# Side-chain substitutions in a nanobody directed at an archaeal Fe-S cluster protein

The target was an Fe-S cluster protein from Archaea.

Target sequence: MNSHDMYQEHVLDHFAHPRNKEHVKNANALASNVNPLCGDTIGIEIRVKEGVIKTIGFTGTGCAISQASASIITEFVKGKKISAVKRMTSDDVFDVIGVPVTNARKKCALLAFQTIRKALEGVV

Starting nanobody, numbered sequentially along its chain: DVQLVESGGGLVQPGGSLRLSCAASGRTSSNYIMGWFRQAPGKAREFVVAILTESLTVDAVSLEGRFTISRDNAKNTVYLQINSLRPEDTAVYYCASATSVTAIRGNVPFPADYWGQGTLVTVSS

Here is the predicted structure of the unmutated complex.
């Protein structure tokens, strides 16, 4: 089994069965970003308690990569300390998604993570 | 380029209601986050409400839920419903668009890329 085939199945699963695509009750951090050129839109809602991401959800519309990335990344950061998430790089995000992303698709792949970062900017 | 044109302002009595419209045009105009601001005479422009996704809105807490935003994608138009109008609601109301909005502890940074010309609402006692 090569790593490309394994990663493709992971992405396809999250696209077909999105995790965390829902509103968050008692969210205390929110953000939204759009890519106006392609029409990708994401809203992120987070409930942070004691420096930990307790609940996270996303809404919005977009291409398969942006939706799968939102599902994958929200599942990955759930339960993490906000300090750890704030230290993540774009390369960390690409590693978590697990599929090679062309330069043209990098913005779509990062939209959810960048929006999570924005939502957490004012949280201590 | 995105162009935003507000309409529907006018003179109303306290306790009345008004619906403002913001027609958007231009390439990609339907893809932006949309919001409403207002500016009373002699005051800074202040945030009223925004629609972040089709199912996610955020408003200024001090407005007590009297201001409701909605969006009609088929008409590329955003609406502001204002209920239970008070004299302090007298202001020029502006439609705005942005690519990024946050909301934390009652603060809603809305770095607008485009603004409409404004429509005047006067609430006379």
């Amino acid at each position: 089994m090569n790593s490309h085939d394994m990663y493709q199945e992971h992405v396809l699963d999250h696209f077909a069965h999105p995790r965390n695509k829902e509103h968050v009750k008692n969210a205390n951090a929110l953000a939204s970003n759009v890519n106006p050129l392609c029409g990708d839109t994401i809203g992120i809602e987070i409930r942070v308690k004691e420096g930990v991401i307790k609940t996270i959800g996303f809404t919005g519309t977009g291409c398969a990569i942006s939706q799968a990335s939102a599902s994958i990344i929200t599942e990955f950061v759930k339960g993490k300390k906000i300090s750890a998430v704030k230290r993540m790089t774009s390369d960390d995000v690409f590693d978590v998604i697990g599929v090679p992303v062309t330069n043209a698709r990098k913005k779509c792949a990062l939209l959810a993570f960048q929006t999570i970062r924005k939502a957490l900017e004012g949280v201590v | 380029d995105v162009q935003l044109v507000e309409s529907g302002g006018g003179l109303v009595q306290p306790g009345g209601s008004l619906r403002l419209s913001c027609a958007a045009s231009g390439r990609t105009s339907s893809n932006y986050i949309m919001g409403w601001f207002r500016q009373a005479p002699g005051k800074a422009r202040e945030f009223v409400v925004a629609i972040l996704t089709e199912s996610l809105t955020v408003d200024a807490v001090s407005l007590e839920g009297r201001f409701t935003i909605s969006r009609d994608n088929a008409k590329n138009t955003v609406y502001l419903q204002i209920n239970s109008l008070r004299p302090e609601d007298t202001a020029v109301y502006y439609c705005a668009s942005a690519t990024s909005v946050t909301a934390i502890r009652g603060n809603v940074p809305f770095p607008a890329d485009y603004w409409g010309q404004g429509t005047l609402v006067t609430v006379s006692s």

All structures and binding effects described here were inferred by computation, and none was measured.

1. The first variant combined N31->L, L52->Y and I104->N, and predicted binding was greatly reduced relative to the starting nanobody, which served as the template. In that template, binder N31 hydrogen-bonded to the backbone of target P36, L52 lay against target S32, and I104 rested on target G122 and V123. The variant had no reliable pose, and the loss could not be assigned to any one substitution.

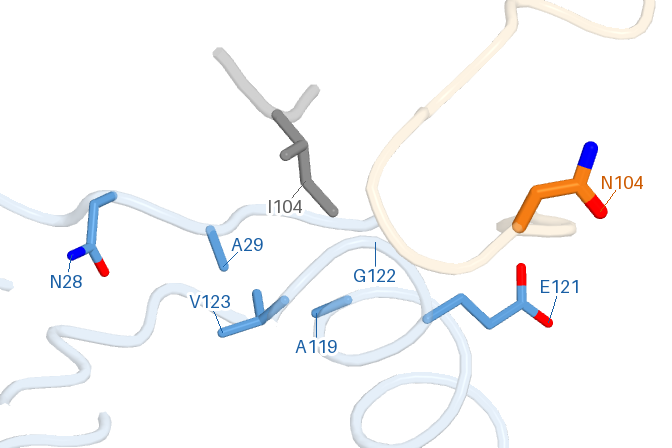
I104->N laid onto the template's pose near target N28, A29, G122 and V123, with the old side chain in gray, the new one in orange and target residues in blue. In every panel, a dashed line is a polar contact in that particular model; a bond that most other predictions lack is treated as absent in the text.

2. With N31->V alone, the nanobody came out far behind in the prediction and could not be placed with confidence. The CDR1 asparagine had touched target P36 and G39 and hydrogen-bonded to the P36 backbone. Valine, like leucine, has no polar side-chain group, which suggested that this target loop needed a hydrogen-bonding partner.

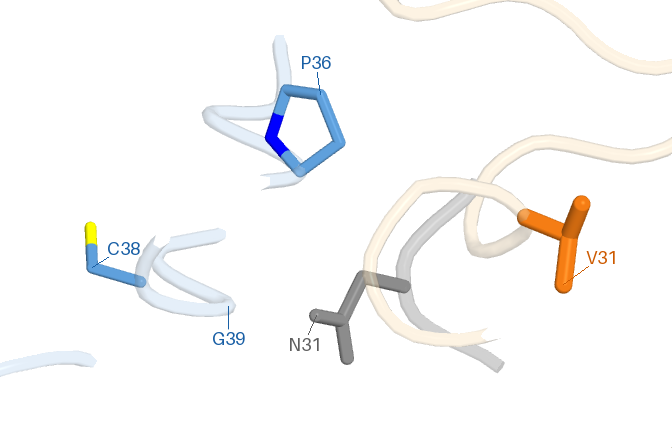
N31->V laid onto the template's pose beside target P36, C38 and G39.

3. V101->A, in CDR3, sharply reduced predicted binding and left no dependable pose. Binder V101 had paired backbone to backbone with target S32, a bond that alanine could also form in principle. Valine's branched side chain favors an extended conformation, so it may have held CDR3 in shape against the target strand.

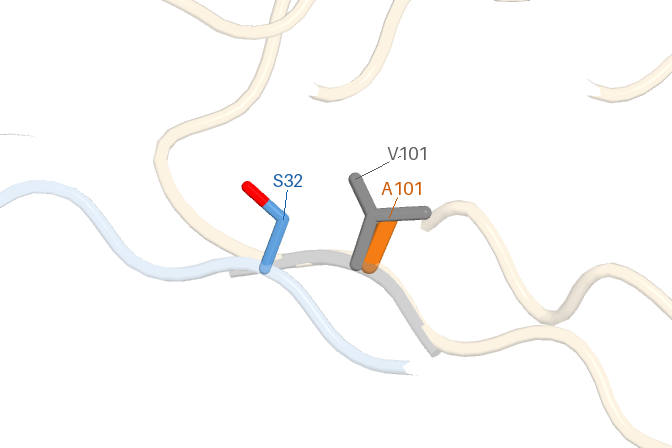
V101->A beside target S32.

4. Predicted binding was improved by Y32->R in CDR1. The tyrosine had rested on target P36, whereas the arginine only grazed target V34 and P36. Elsewhere, binder T53 gained contact with target I42 and G60. A small change in how the nanobody sat was possible, but the arginine's own contacts did not explain the gain. This variant became the template.

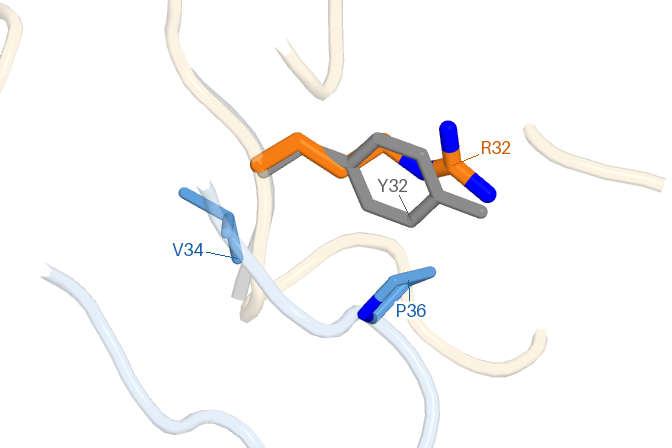
Y32->R near target V34 and P36.

5. The T99->N variant fell well behind the template in the prediction. The asparagine kept the backbone pairing with target V34 but lost threonine's contact with target P36. Binder T28 and N31 also came away from P36, and the N31 hydrogen bond disappeared. The compact, branched threonine therefore seemed to help seat both CDR3 and CDR1 around this proline.

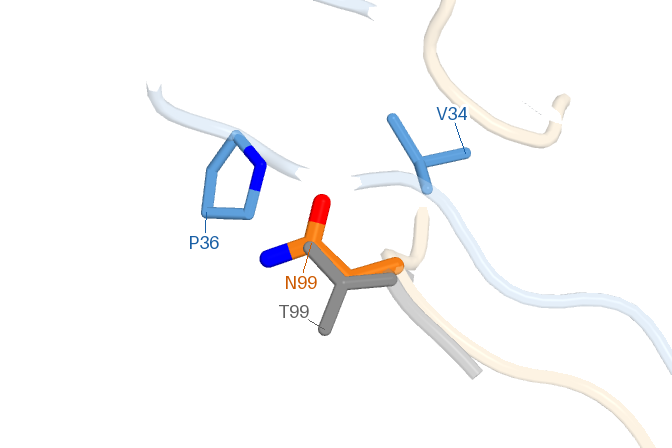
T99->N beside target V34 and P36.

6. V101->S greatly reduced predicted binding, and no convincing complex emerged. Serine, like alanine, retained the backbone atoms that had paired with target S32 but lacked valine's branching and nonpolar bulk. Together the two variants suggested that this side chain supported the binding conformation of the loop.

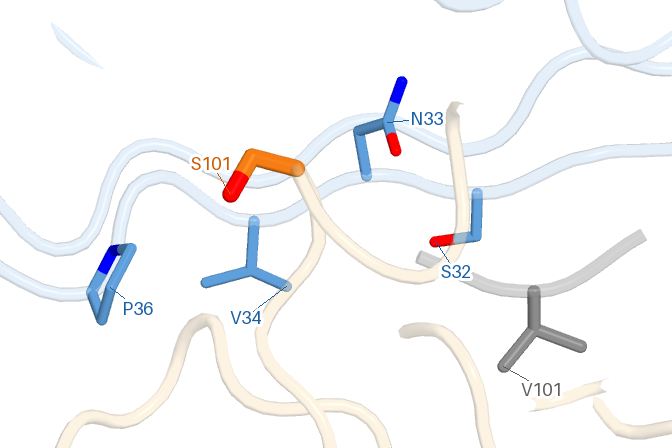
V101->S laid onto the template's pose along target S32, N33, V34 and P36.

7. After R105->Q, predicted binding was essentially unchanged. Both side chains at this CDR3 position only brushed target N28, so the positive charge appeared to contribute little. Binder T53 lost its contact with target I42 at no evident cost. The template retained R105.

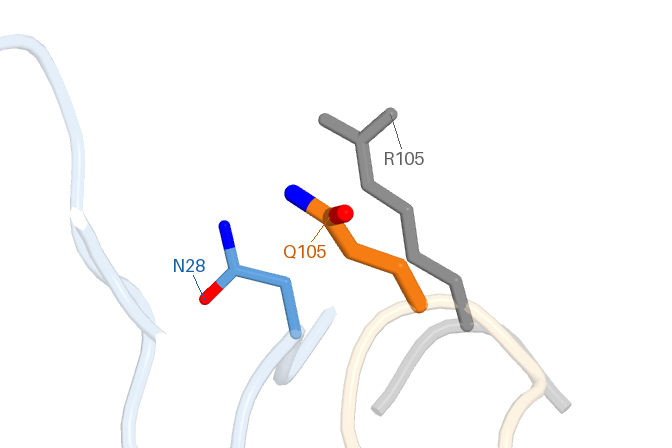
R105->Q near target N28.

8. A variant carrying L56->M, T99->F and T102->M came out far behind in the prediction, without a trustworthy pose. Binder L56 had lain across target H23, L30, G43 and E45, T99 had paired with target V34, and T102 had touched target A31 and K118. Longer or larger side chains may have crowded these sites, but their separate effects were unknown.

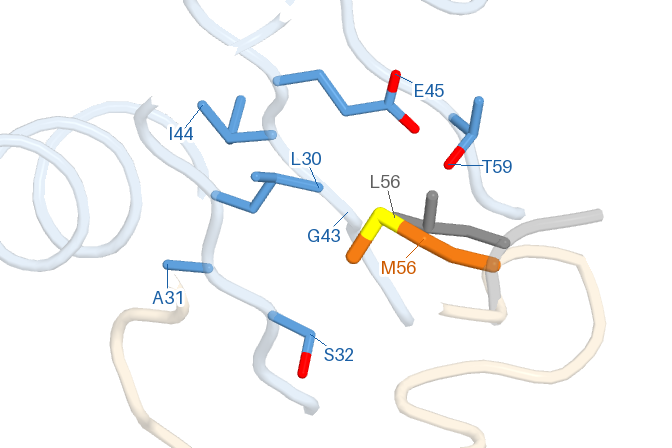
L56->M among target L30, G43, E45 and T59.

9. L56->S, in CDR2, caused a large reduction in predicted binding. Of the patch that leucine had covered, serine barely reached target H23. Hydrogen bonds were also lost from binder L52 to target S32, from S55 to target H23, and from S100 to target N33. Leucine's nonpolar bulk probably steadied CDR2 and, through it, the neighboring interface.

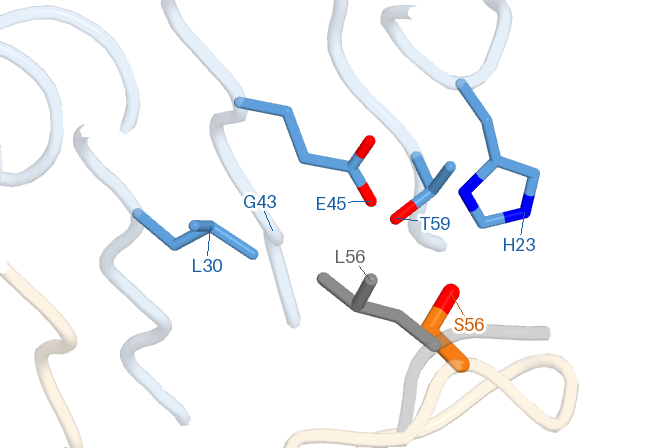
L56->S near target H23, L30, G43 and E45.

10. The I104->Y variant came out ahead in the prediction. In the template, this CDR3 isoleucine touched only target G122, whereas the tyrosine extended over target A29, G122 and V123. The broad ring plausibly covered more of the surface where the target strand met the chain's C-terminal end. Although binder T53 lost contact with target I42 and G60, the variant became the new template, carrying R32 and Y104.

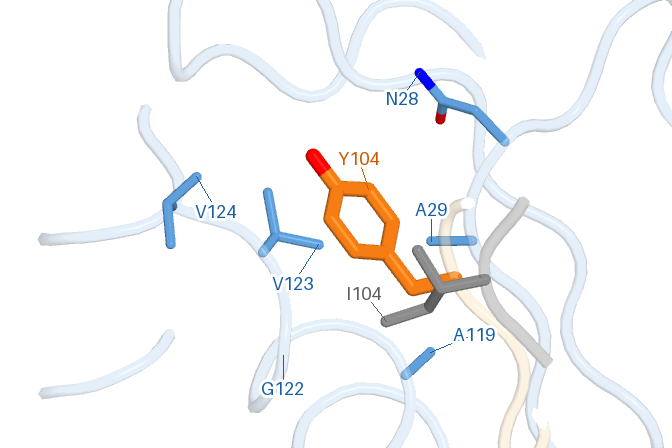
I104->Y among target N28, A29, G122 and V123.

11. Together, N31->L, R32->W and T102->M reduced predicted binding severely, and the pose became uncertain. Leucine could not supply binder N31's side-chain hydrogen bond to target P36, tryptophan added bulk near the same proline, and methionine lengthened a side chain lying against target A31 and K118. The result was consistent with that of N31->V, although none of these substitutions was isolated.

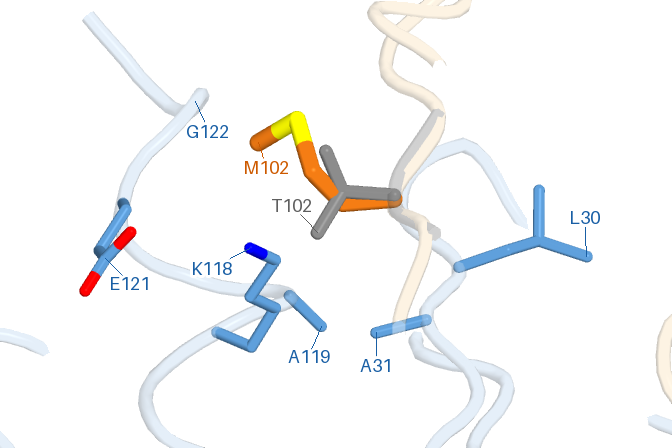
T102->M near target L30, A31, K118 and A119.

12. A103->S left predicted binding about the same. Serine preserved the backbone pairing with target L30 but gave up alanine's packing against that residue. The main chain thus appeared to matter more than the side chain at this CDR3 position. The template kept A103.

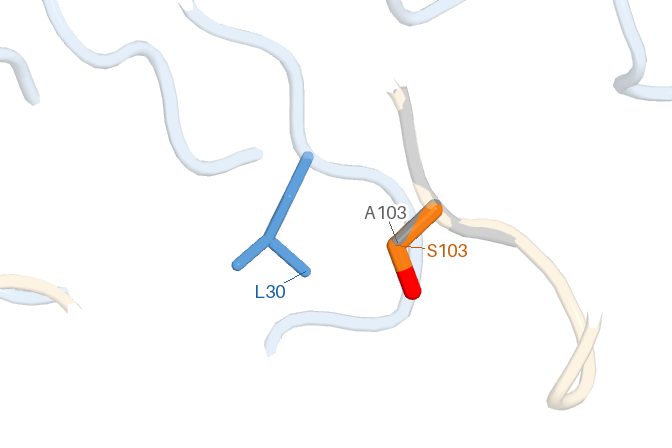
A103->S beside target L30.

13. With E54->G in CDR2, predicted binding was greatly reduced and the nanobody could not be reliably positioned. The glutamate had made no persistent contact with the target, so the contacts offered no explanation. Glycine widens the range of backbone conformations and may have unsettled the loop in this particular sequence.

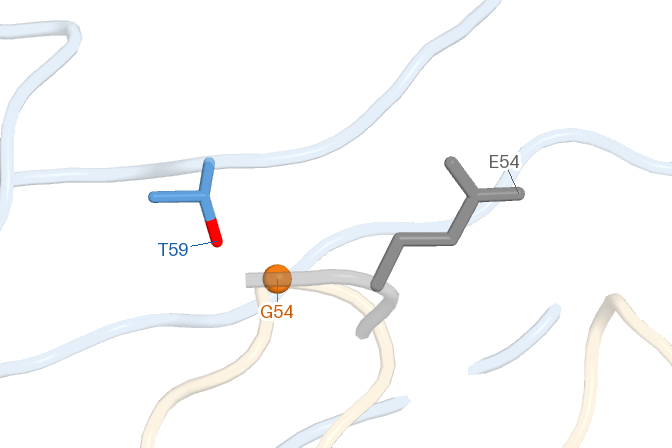
E54->G near target T59.

14. The combination of L56->Y, A103->K and Y104->S finished far behind in the prediction. Binder Y56 touched target H23, L30 and E45 but not G43, and K103 kept its pairing with target L30. S104 hydrogen-bonded to the backbone of target G122 but lost the ring's broad coverage. Binder T99 gained packing on target V34, while L52, T53 and S100 lost their hydrogen bonds to target S32, T59 and N33, respectively. The disturbance spanned CDR2 and CDR3 and could not be traced to one substitution.

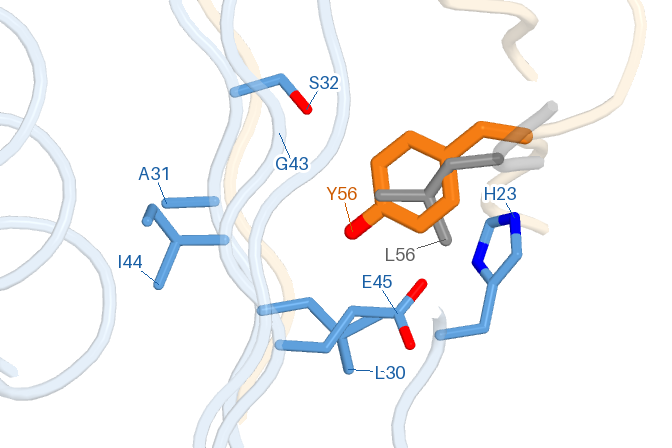
L56->Y among target H23, L30, G43 and E45.

15. Predicted binding was also much reduced by L52->F, L56->V and Y104->F, which together gave no credible pose. Phenylalanine enlarged binder position 52 beside target S32, valine shortened position 56 over target L30, G43 and E45, and position 104 lost its hydroxyl. All three new side chains were hydrophobic, so nonpolar character alone seemed insufficient without a matching shape.

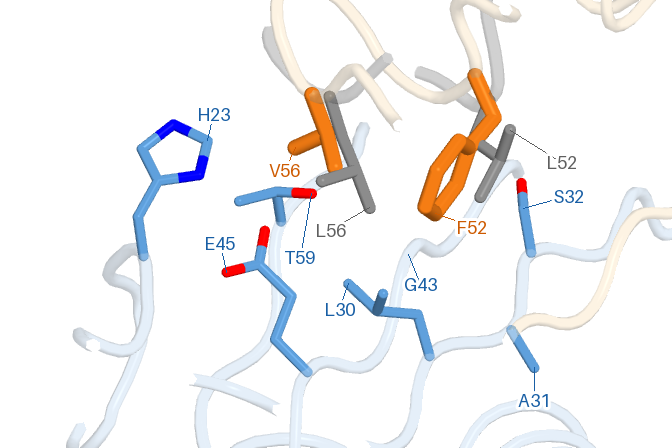
L56->V and L52->F near target L30, S32, G43 and E45.

16. S100->T made no appreciable difference to predicted binding. Threonine retained a hydroxyl and the hydrogen bond to target N33, and it also packed against that residue. Either small hydroxyl-bearing side chain appeared to suit this CDR3 position, and the template was unchanged.

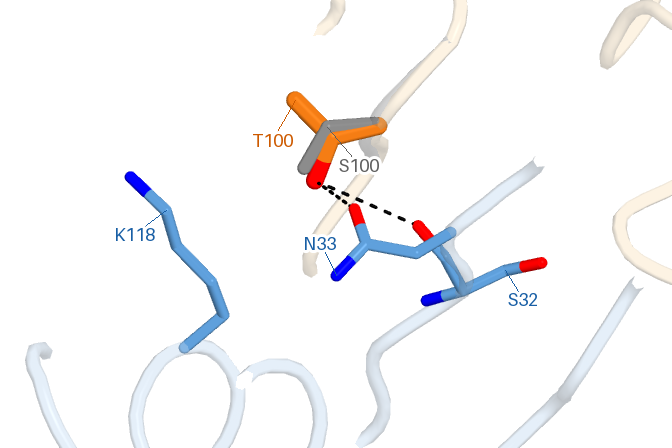
S100->T near target S32, N33 and K118.

17. When T53->I, E54->G and S100->T were made together, predicted binding was improved. Binder T53 had touched target T41 and hydrogen-bonded to target T59. Isoleucine instead spread across target S32, V34, T41, I42 and G43, and its backbone hydrogen-bonded to S32. Binder L52 lost its own bond to S32, and S55 its bond to target H23. G54 lightly touched target H23 and T59, while T100 kept the bond to target N33 and met K118. Because E54->G alone had been harmful and S100->T neutral, one interpretation was that glycine let CDR2 rearrange around the isoleucine. T53->I was never tested alone, so the gain belonged to the combination, which was carried forward.

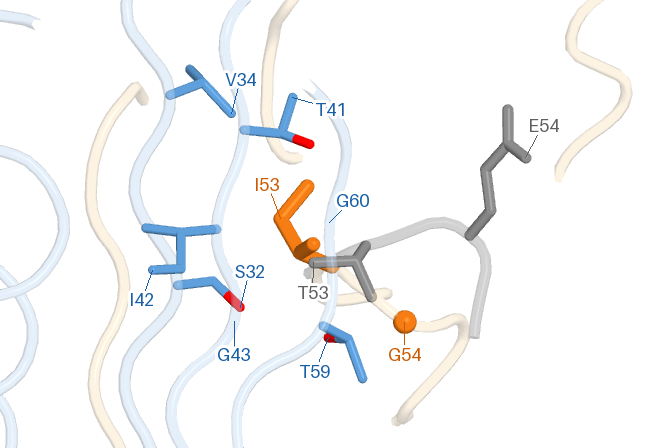
T53->I and E54->G near target S32, V34, T41, I42, G43 and T59.

This last variant was the best overall. It carried Y32->R, T53->I, E54->G, S100->T and I104->Y, had a confidently modelled interface, and came out far ahead of the starting nanobody in predicted binding.

Final sequence: DVQLVESGGGLVQPGGSLRLSCAASGRTSSNRIMGWFRQAPGKAREFVVAILIGSLTVDAVSLEGRFTISRDNAKNTVYLQINSLRPEDTAVYYCASATTVTAYRGNVPFPADYWGQGTLVTVSS

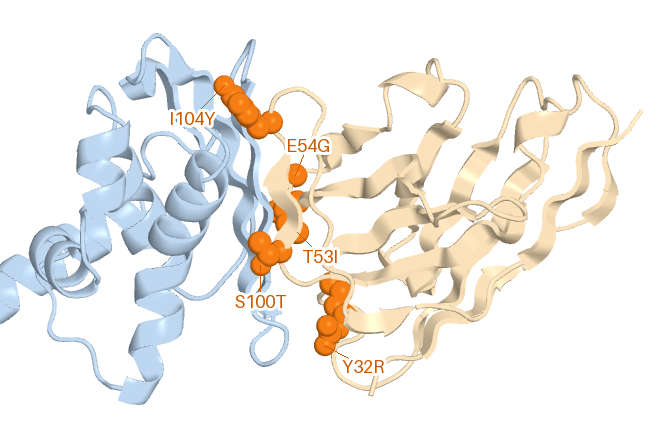
The whole final complex, with the target in pale blue, the binder in pale orange and the side chains that differ from the start as orange spheres.

The predictions favored a binder whose CDR3 ran along the target strand, with the backbones of T99, V101 and A103 pairing with target V34, S32 and L30. Branched residues were preferred at binder positions 99 (threonine) and 101 (valine), and a small hydroxyl-bearing residue at 100 served target N33. At one end of this strand, binder N31 supplied a hydrogen bond to target P36, with arginine preferred to tyrosine at position 32 for unclear reasons. At the other end, a tyrosine at binder position 104 covered target A29, G122 and V123. In CDR2, the predictions favored leucine at 56 and, in company with G54 and T100, an isoleucine at 53 spanning target S32, V34 and T41 to G43. Binder positions 103 and 105 tolerated serine and glutamine, respectively.

The changes to avoid, according to the predictions, were a nonpolar residue at binder position 31, asparagine at 99, a small side chain at 56 or 101, and glycine at 54 on its own. Aromatic residues at 52 and methionine at 102 appeared only in combinations that fared poorly, so the evidence against them was weaker.